Engineer: An isoleucine at the tip of a target helix, just before a loop, stands out at this site. The target is the retrovirus-related Pol polyprotein from transposon TNT 1-94 of Triticinae, possibly just one domain.

Target sequence: MALRSKLDDIKKLDSSAITYFNKIKVLADTLTSIGRPLSDEEFASYVIKGLDAEYDNLAEAVHNAKPPLPPHELFSRLLFTEQRIEA

Starting antibody Fv, numbered sequentially along each chain: VH: QVQLVQSGAEVKKPGASVKVSCRASGYTITYSVMSWVRQAPGQGLEWMGWIIELFDRTDYSQKLQGRVTMTTDTSTNTVYMELRTLQSDDTAVYYCARILIPLFSDSSTYGLDVWGQGTTVTVSS VL: DVVMTQSPLSLPVTLGQPASISCRSSQSLLQSNGDSYLNWFQQGPGQSPRRLIYKVSNRSSGVPDRFSGSGSGTDFTLKISRVEAEDVGVYYCMQTSHGQWTFGGGTKVEIK

A model of the two together, with the target as the first chain:
């Protein structure tokens, strides 16, 4: 209950893709450890939710992915998108 | 080498409290779920609850809710379990056991992968 | 609470022969990510429990491949393909798929 609400509060803002993704991943893994795992779709939704408008193209791609992106692929895309934005 | 070392045996009278320590080495308790499990003489395993240091969260078995408290001390990498208002049927071996919270690492460590040696608590008049 | 029912309660086996232990849950252990959080432990005489299997079928590091787990939903099985002397002890299933974690009652494996 309280752990899921913490997911809603995590925003990337100025942090790196690595730092941001790790915050969400640790919380998701904690939920898994107590028997309350997120699905890949749920996990992806939380990752996208904390991103600003510069990531809208990524958000659309993630939303349309069939099947939902697994966490490692989502991370790769987030990192790639961050690098392009900074360029 | 990951290891959980518990405090020594205790003899208590009904109505007293006991506080058992579980000191972790080889990893930090910050990134784990620590659970306590007890076993009465000749009986099976009974889950008591867990504590998550990173998020300051606990959950206790319904049977023990109100009598059990789990706390941490990160400076000594130690988890504590306190059981209050002891009765004779609380006589048991008390184990700590962990689930590591992976950080990009292999998730093969789920499910209470490392156990302490156990602490015998005897409650007798 | 989810009740975990093991059978048999006592299992005398001959060295080198297979052994099979059943664990049944009163509710499905399947979670939204497709995993079931059903674990198996072995407790030798006078020892702490040791995890053998996690998430139904995954062997813990250092557990011999003669141990295997299977099952789904509410019905789970631990198998030992060829029992060795060191396999004596009590075996427990445990679920963490639900908020109140519960163990089965145990199966005592003995060499006859």

Analyst: That is target I34, contacted by heavy V33, heavy W50 and light W101. All structures and binding effects here are computed estimates that experiments would have to confirm. Each step is compared with the incumbent, the best design so far.

Engineer: Which way, if any, does light W101Y move binding?

Analyst: Sharply downward, in the prediction. The CDR-L3 tryptophan rests against target I34, whereas the tyrosine variant has no reliable pose. A smaller, more polar ring probably covers isoleucine less well.

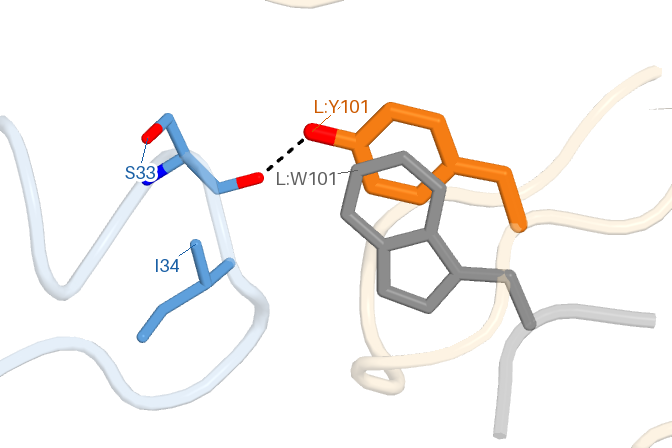
Light W101Y near target S33 and I34, with the old side chain gray, the new one orange and target residues blue. Throughout, dashed lines are the polar contacts of just the one model drawn; the text counts only contacts that most of the models share.

Engineer: Is heavy F55L affinity-enhancing, affinity-reducing or neutral?

Analyst: Affinity-reducing, as modelled. This CDR-H2 phenylalanine lies among target L3, K6, V26, L27 and T30. Leucine's placement is uncertain, but hydrophobicity without a ring seems insufficient.

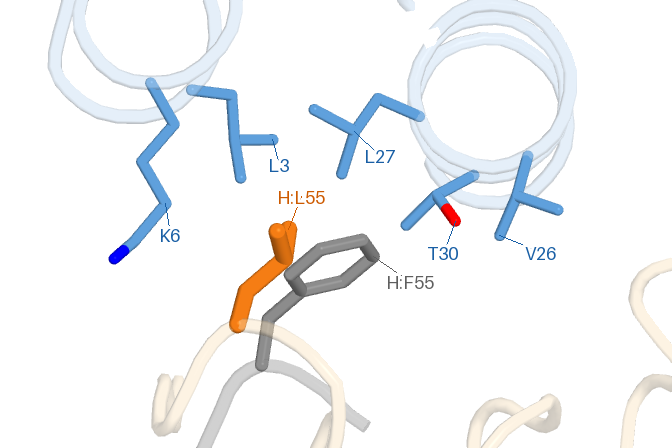
Heavy F55L with target L3, K6, V26, L27 and T30.

Engineer: What is the net effect of light N33Q?

Analyst: A large predicted loss. The CDR-L1 asparagine touches target P37. Glutamine keeps the amide but reaches farther, perhaps too far; no dependable pose shows where it goes.

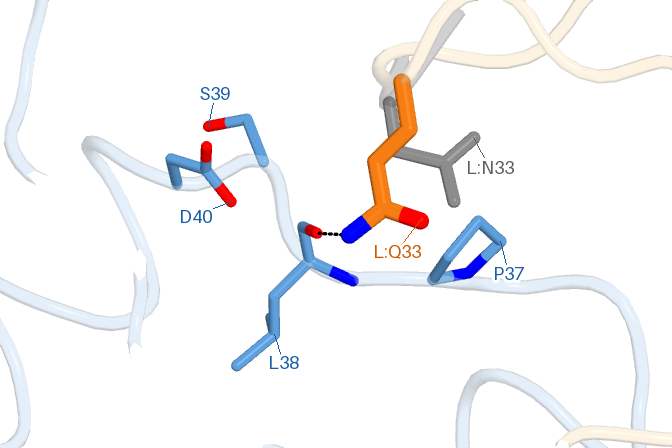
Light N33Q beside target P37 through D40.

Engineer: Is light S97Q tolerated?

Analyst: No, computed affinity drops. This CDR-L3 serine only grazes target G35 and R36, and the variant cannot be placed confidently. Such faint contacts leave the loss unexplained.

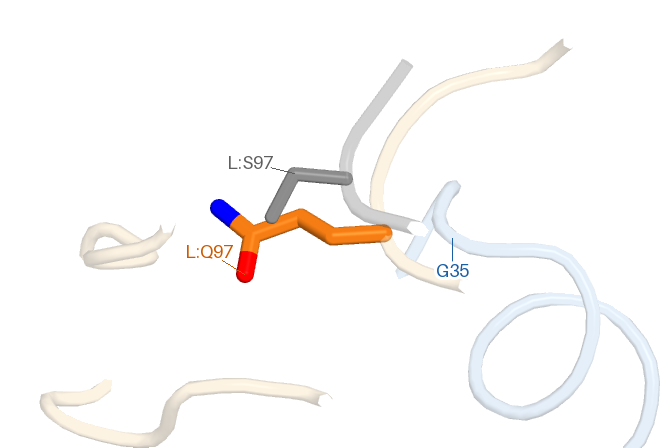
Light S97Q near target G35.

Engineer: Would I regret ordering heavy I101V?

Analyst: Probably; predicted binding gets much worse. The CDR-H3 isoleucine meets target D29 and T30. Valine, a carbon shorter, may leave a gap, though its pose is unresolved.

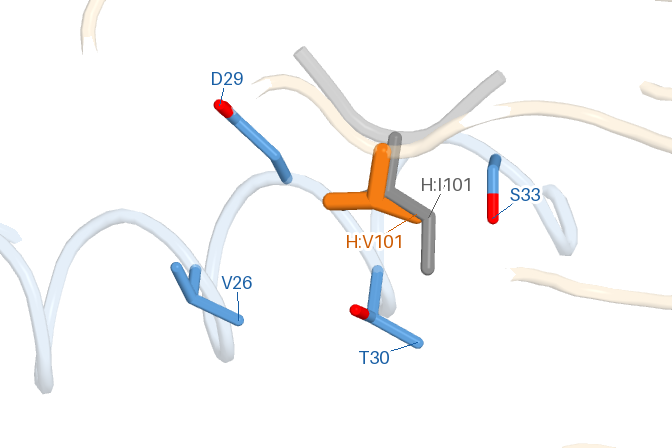
Heavy I101V with target V26, D29, T30 and S33.

Engineer: Is binding diminished with heavy I52V + light Y37S?

Analyst: Yes, greatly, by prediction. Heavy I52 in CDR-H2 contacts target T30, and light Y37 in CDR-L1 contacts target T32 and P37. Both edits remove bulk and no clear pose emerges, so neither can be singled out.

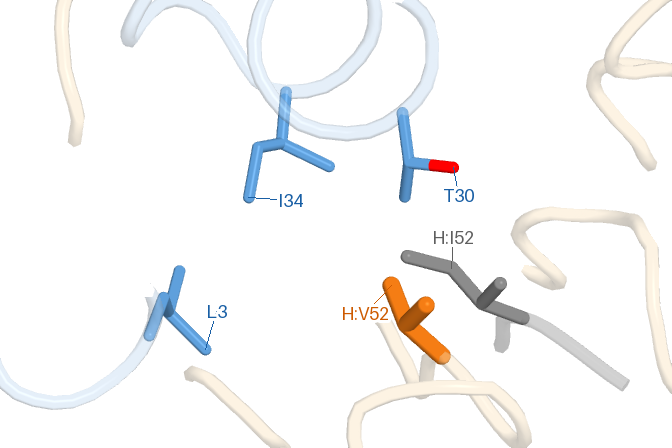
Heavy I52V with target L3, T30 and I34.

Engineer: Where does light Y37R take binding?

Analyst: Far downward, as computed. A flexible cation replaces the ring against target T32 and P37, and docking becomes uncertain. Proline often favors an aromatic face, which may be what is missing.

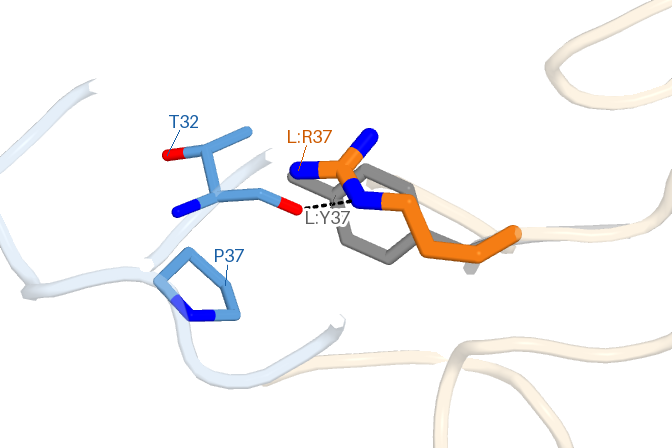
Light Y37R with target T32 and P37.

Engineer: How would you classify heavy F55R + heavy P102G?

Analyst: As reducing predicted affinity. Heavy F55 gives up its ring for a positive charge near target K6, while glycine may loosen CDR-H3 where proline brushes target D29. The pose is unreliable, and either edit could be responsible.

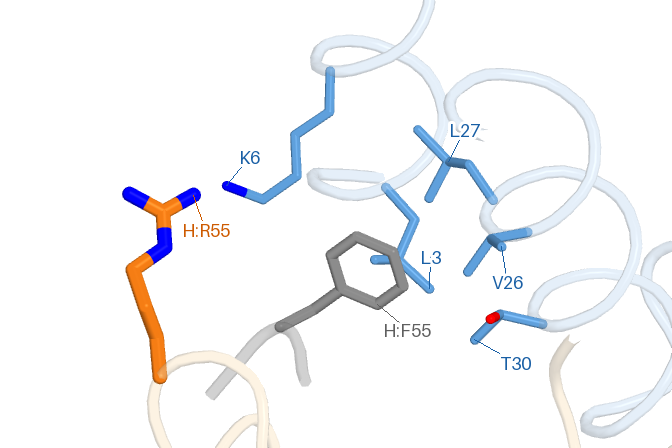
Heavy F55R laid onto the earlier pose, with target L3, K6, V26, L27 and T30.

Engineer: What does light S97Y do on balance?

Analyst: It brings a net loss in modelled binding. A ring replaces the serine skimming target G35 and R36, with no trustworthy pose. Room may be limited here.

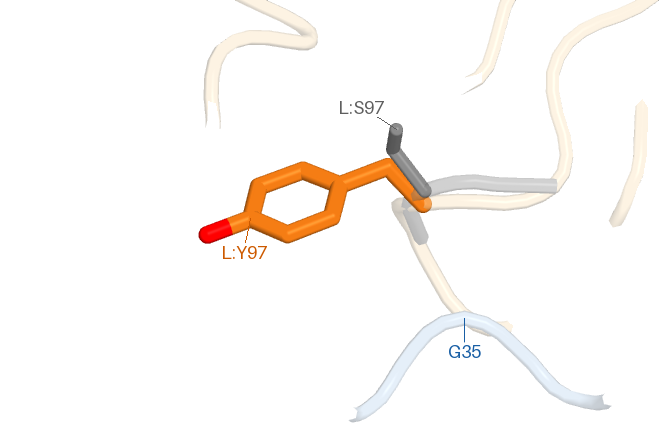
Light S97Y laid onto the earlier pose, near target G35.

Engineer: Can light S97H go in without costing affinity?

Analyst: No, predicted affinity falls, and placement is again uncertain. Glutamine, tyrosine and histidine differ chemically but are all larger than serine, suggesting that size matters near target G35.

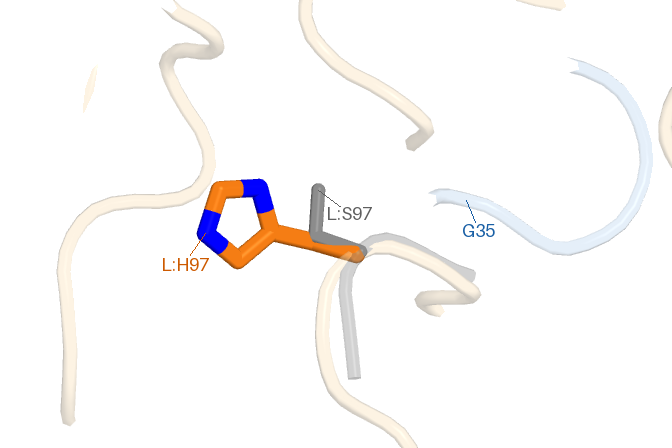
Light S97H beside target G35.

Engineer: Is heavy F55Y an order I'd regret?

Analyst: No, predicted binding improves greatly. Tyrosine keeps the contacts with target L3, K6, L27 and T30 and adds a hydrogen bond to the L27 backbone. That anchor plausibly outweighs its lost contact with target V26 and the one heavy Y110 loses with target S33. This becomes the incumbent.

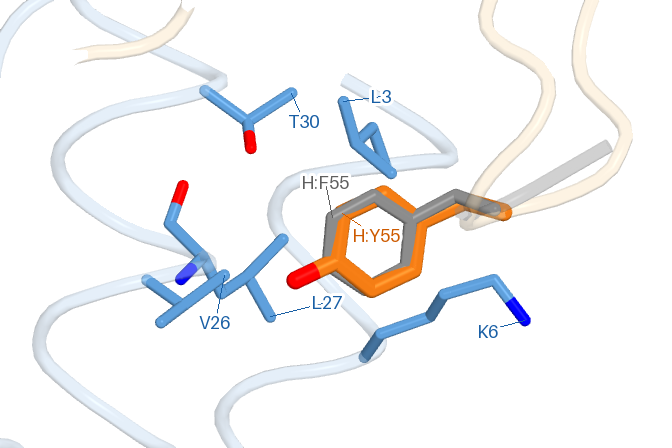
Heavy F55Y with target L3, K6, V26, L27 and T30.

Engineer: Does light Y37W diminish binding?

Analyst: Yes, severely, in the model. The incumbent's tyrosine fits against target T32, G35 and P37; tryptophan yields no settled pose. Aromaticity alone seems inadequate, so tyrosine's size or hydroxyl may matter too.

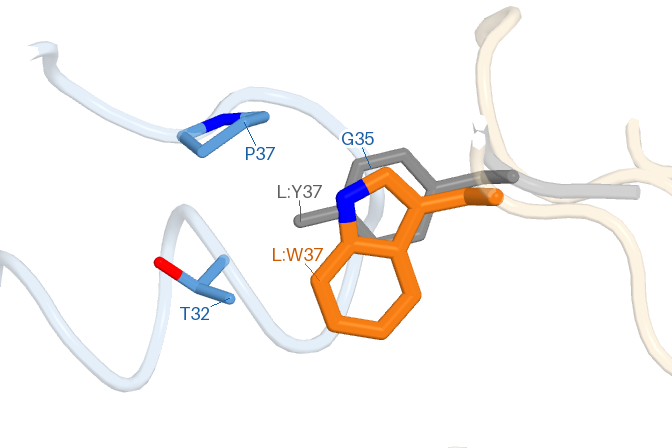
Light Y37W with target T32, G35 and P37.

Engineer: In what direction does heavy R57E + heavy L103I move binding?

Analyst: Upward, by prediction. Heavy R57 in CDR-H2 puts a positive charge near target K6; glutamate instead forms a salt bridge with it and contacts target L3. In CDR-H3, isoleucine touches target V26 just as leucine does. Charge reversal is the likelier explanation, but it is not isolated. Both edits join the incumbent.

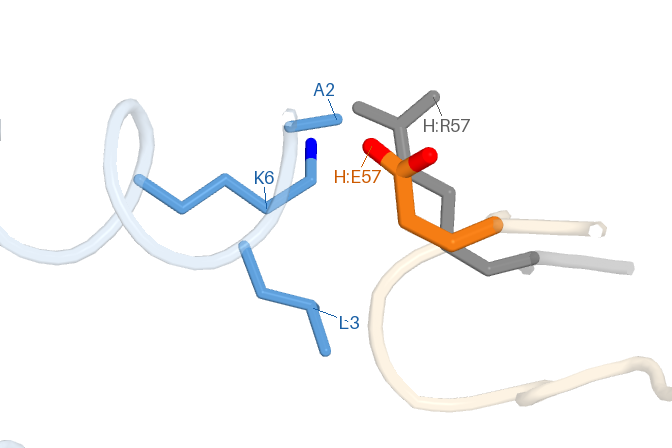
Heavy R57E with target A2, L3 and K6.

Engineer: Which class does light W101F fall into?

Analyst: Affinity-reducing, as computed. Phenylalanine still meets target I34, so the contacts alone don't explain it. Since tyrosine also loses, tryptophan's broader surface probably counts.

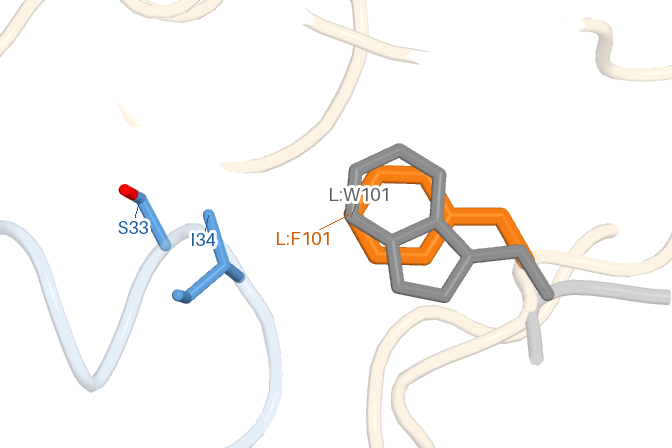
Light W101F with target S33 and I34.

Engineer: What is the net result of heavy L100P?

Analyst: A gain in predicted binding. The CDR-H3 leucine hardly reaches target S33, while proline's backbone hydrogen-bonds to it. Hydrogen bonds also appear from the heavy I103 backbone to target D29, and from light S32 to target E42. Proline may hold the loop in a suitable shape. The incumbent takes this edit.

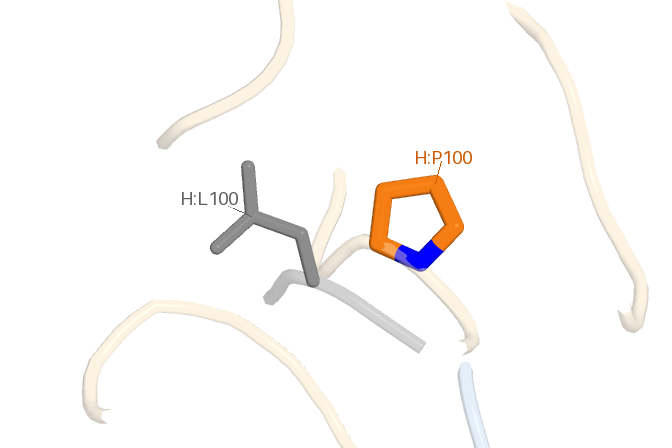
Heavy L100P, with no target residue close enough to draw.

Engineer: Is heavy I52F + light Q31V tolerated?

Analyst: No, much of the modelled affinity is lost. The antibody docks differently: heavy F52 touches target L31 as well as T30, while light 31 in CDR-L1 trades its contact with target P37 for a faint one with T32. Added bulk or lost reach could be responsible.

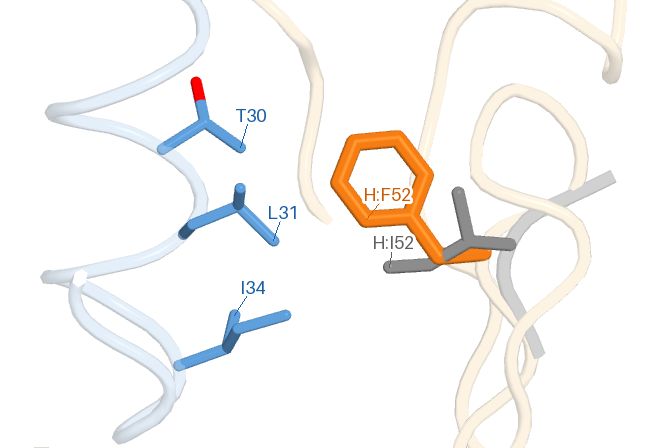
Heavy I52F with target T30, L31 and I34, the old binder laid onto the new pose.

Engineer: Would ordering heavy Y55R be a mistake?

Analyst: Probably; expected binding is far worse. Tyrosine's contacts and its bond to the target L27 backbone vanish. In a different pose, arginine touches target L31 and hydrogen-bonds to target Y46, which apparently cannot compensate.

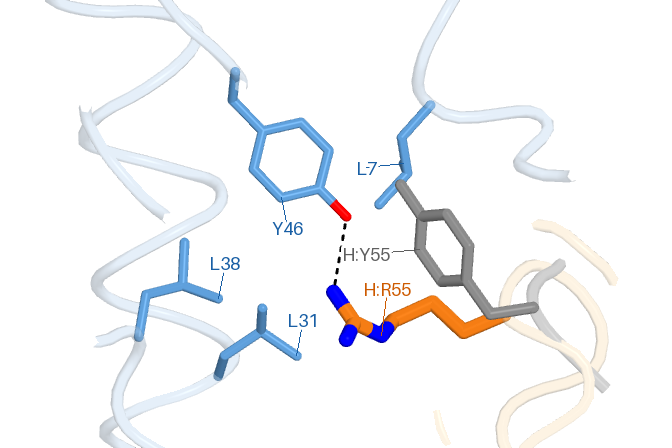
Heavy Y55R with target L7, L31, L38 and Y46, the old binder laid onto the new pose.

Engineer: Is binding weaker with heavy Y55G?

Analyst: Yes, far weaker, as predicted. Glycine vacates the ring's site and only skims target A2. The pose slips: heavy E57 loses its salt bridge with target K6, and heavy I103 leaves target K25. Heavy E57 now touches target M1 and heavy D59 pairs with target R36, but the ring seems to be what keeps its neighbors aligned.

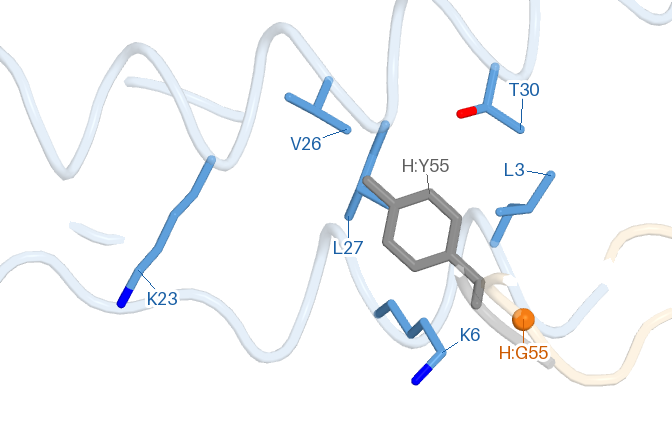
Heavy Y55G with target L3, K6, K23, V26, L27 and T30.

Engineer: Which design comes out best?

Analyst: The one carrying heavy F55Y + R57E + L100P + L103I, with the light chain unchanged. It is predicted to bind far better than the start, with a confidently modelled interface.

Final sequences: VH: QVQLVQSGAEVKKPGASVKVSCRASGYTITYSVMSWVRQAPGQGLEWMGWIIELYDETDYSQKLQGRVTMTTDTSTNTVYMELRTLQSDDTAVYYCARIPIPIFSDSSTYGLDVWGQGTTVTVSS VL: DVVMTQSPLSLPVTLGQPASISCRSSQSLLQSNGDSYLNWFQQGPGQSPRRLIYKVSNRSSGVPDRFSGSGSGTDFTLKISRVEAEDVGVYYCMQTSHGQWTFGGGTKVEIK

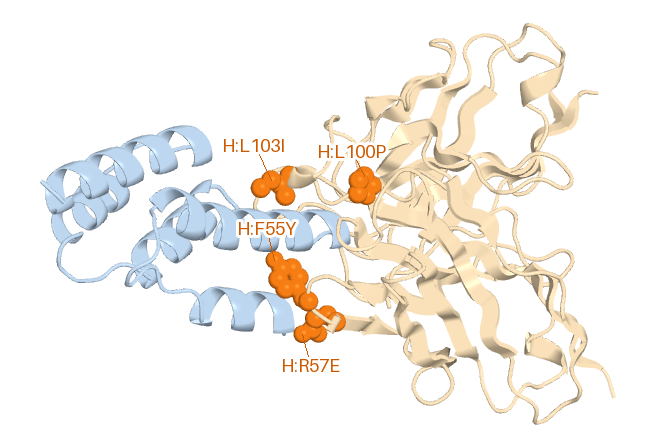
The final complex, target pale blue and binder pale orange, with side chains that differ from the start as orange spheres.

Engineer: So what does this target want from a binder?

Analyst: The predictions favor tyrosine at heavy 55, its ring among target L3, K6, L27 and T30 and its hydroxyl available to the L27 backbone. Beside it, they favor glutamate at heavy 57 facing target K6, although that edit only appears together with heavy L103I.

Along the helix leading to target I34, they favor proline at heavy 100 and isoleucine at heavy 101, with CDR-H3 backbone hydrogen bonds to target D29 and S33. Target I34 itself is best covered by tryptophan at light 101. The loop around target G35 and P37 suits tyrosine at light 37, asparagine at light 33 and a small serine at light 97.

They argue against removing the ring at heavy 55, shrinking heavy 101 or light 101, enlarging light 33 or light 97, and replacing light Y37. Heavy I52, heavy P102 and light Q31 change only in losing pairs, so their individual roles remain open.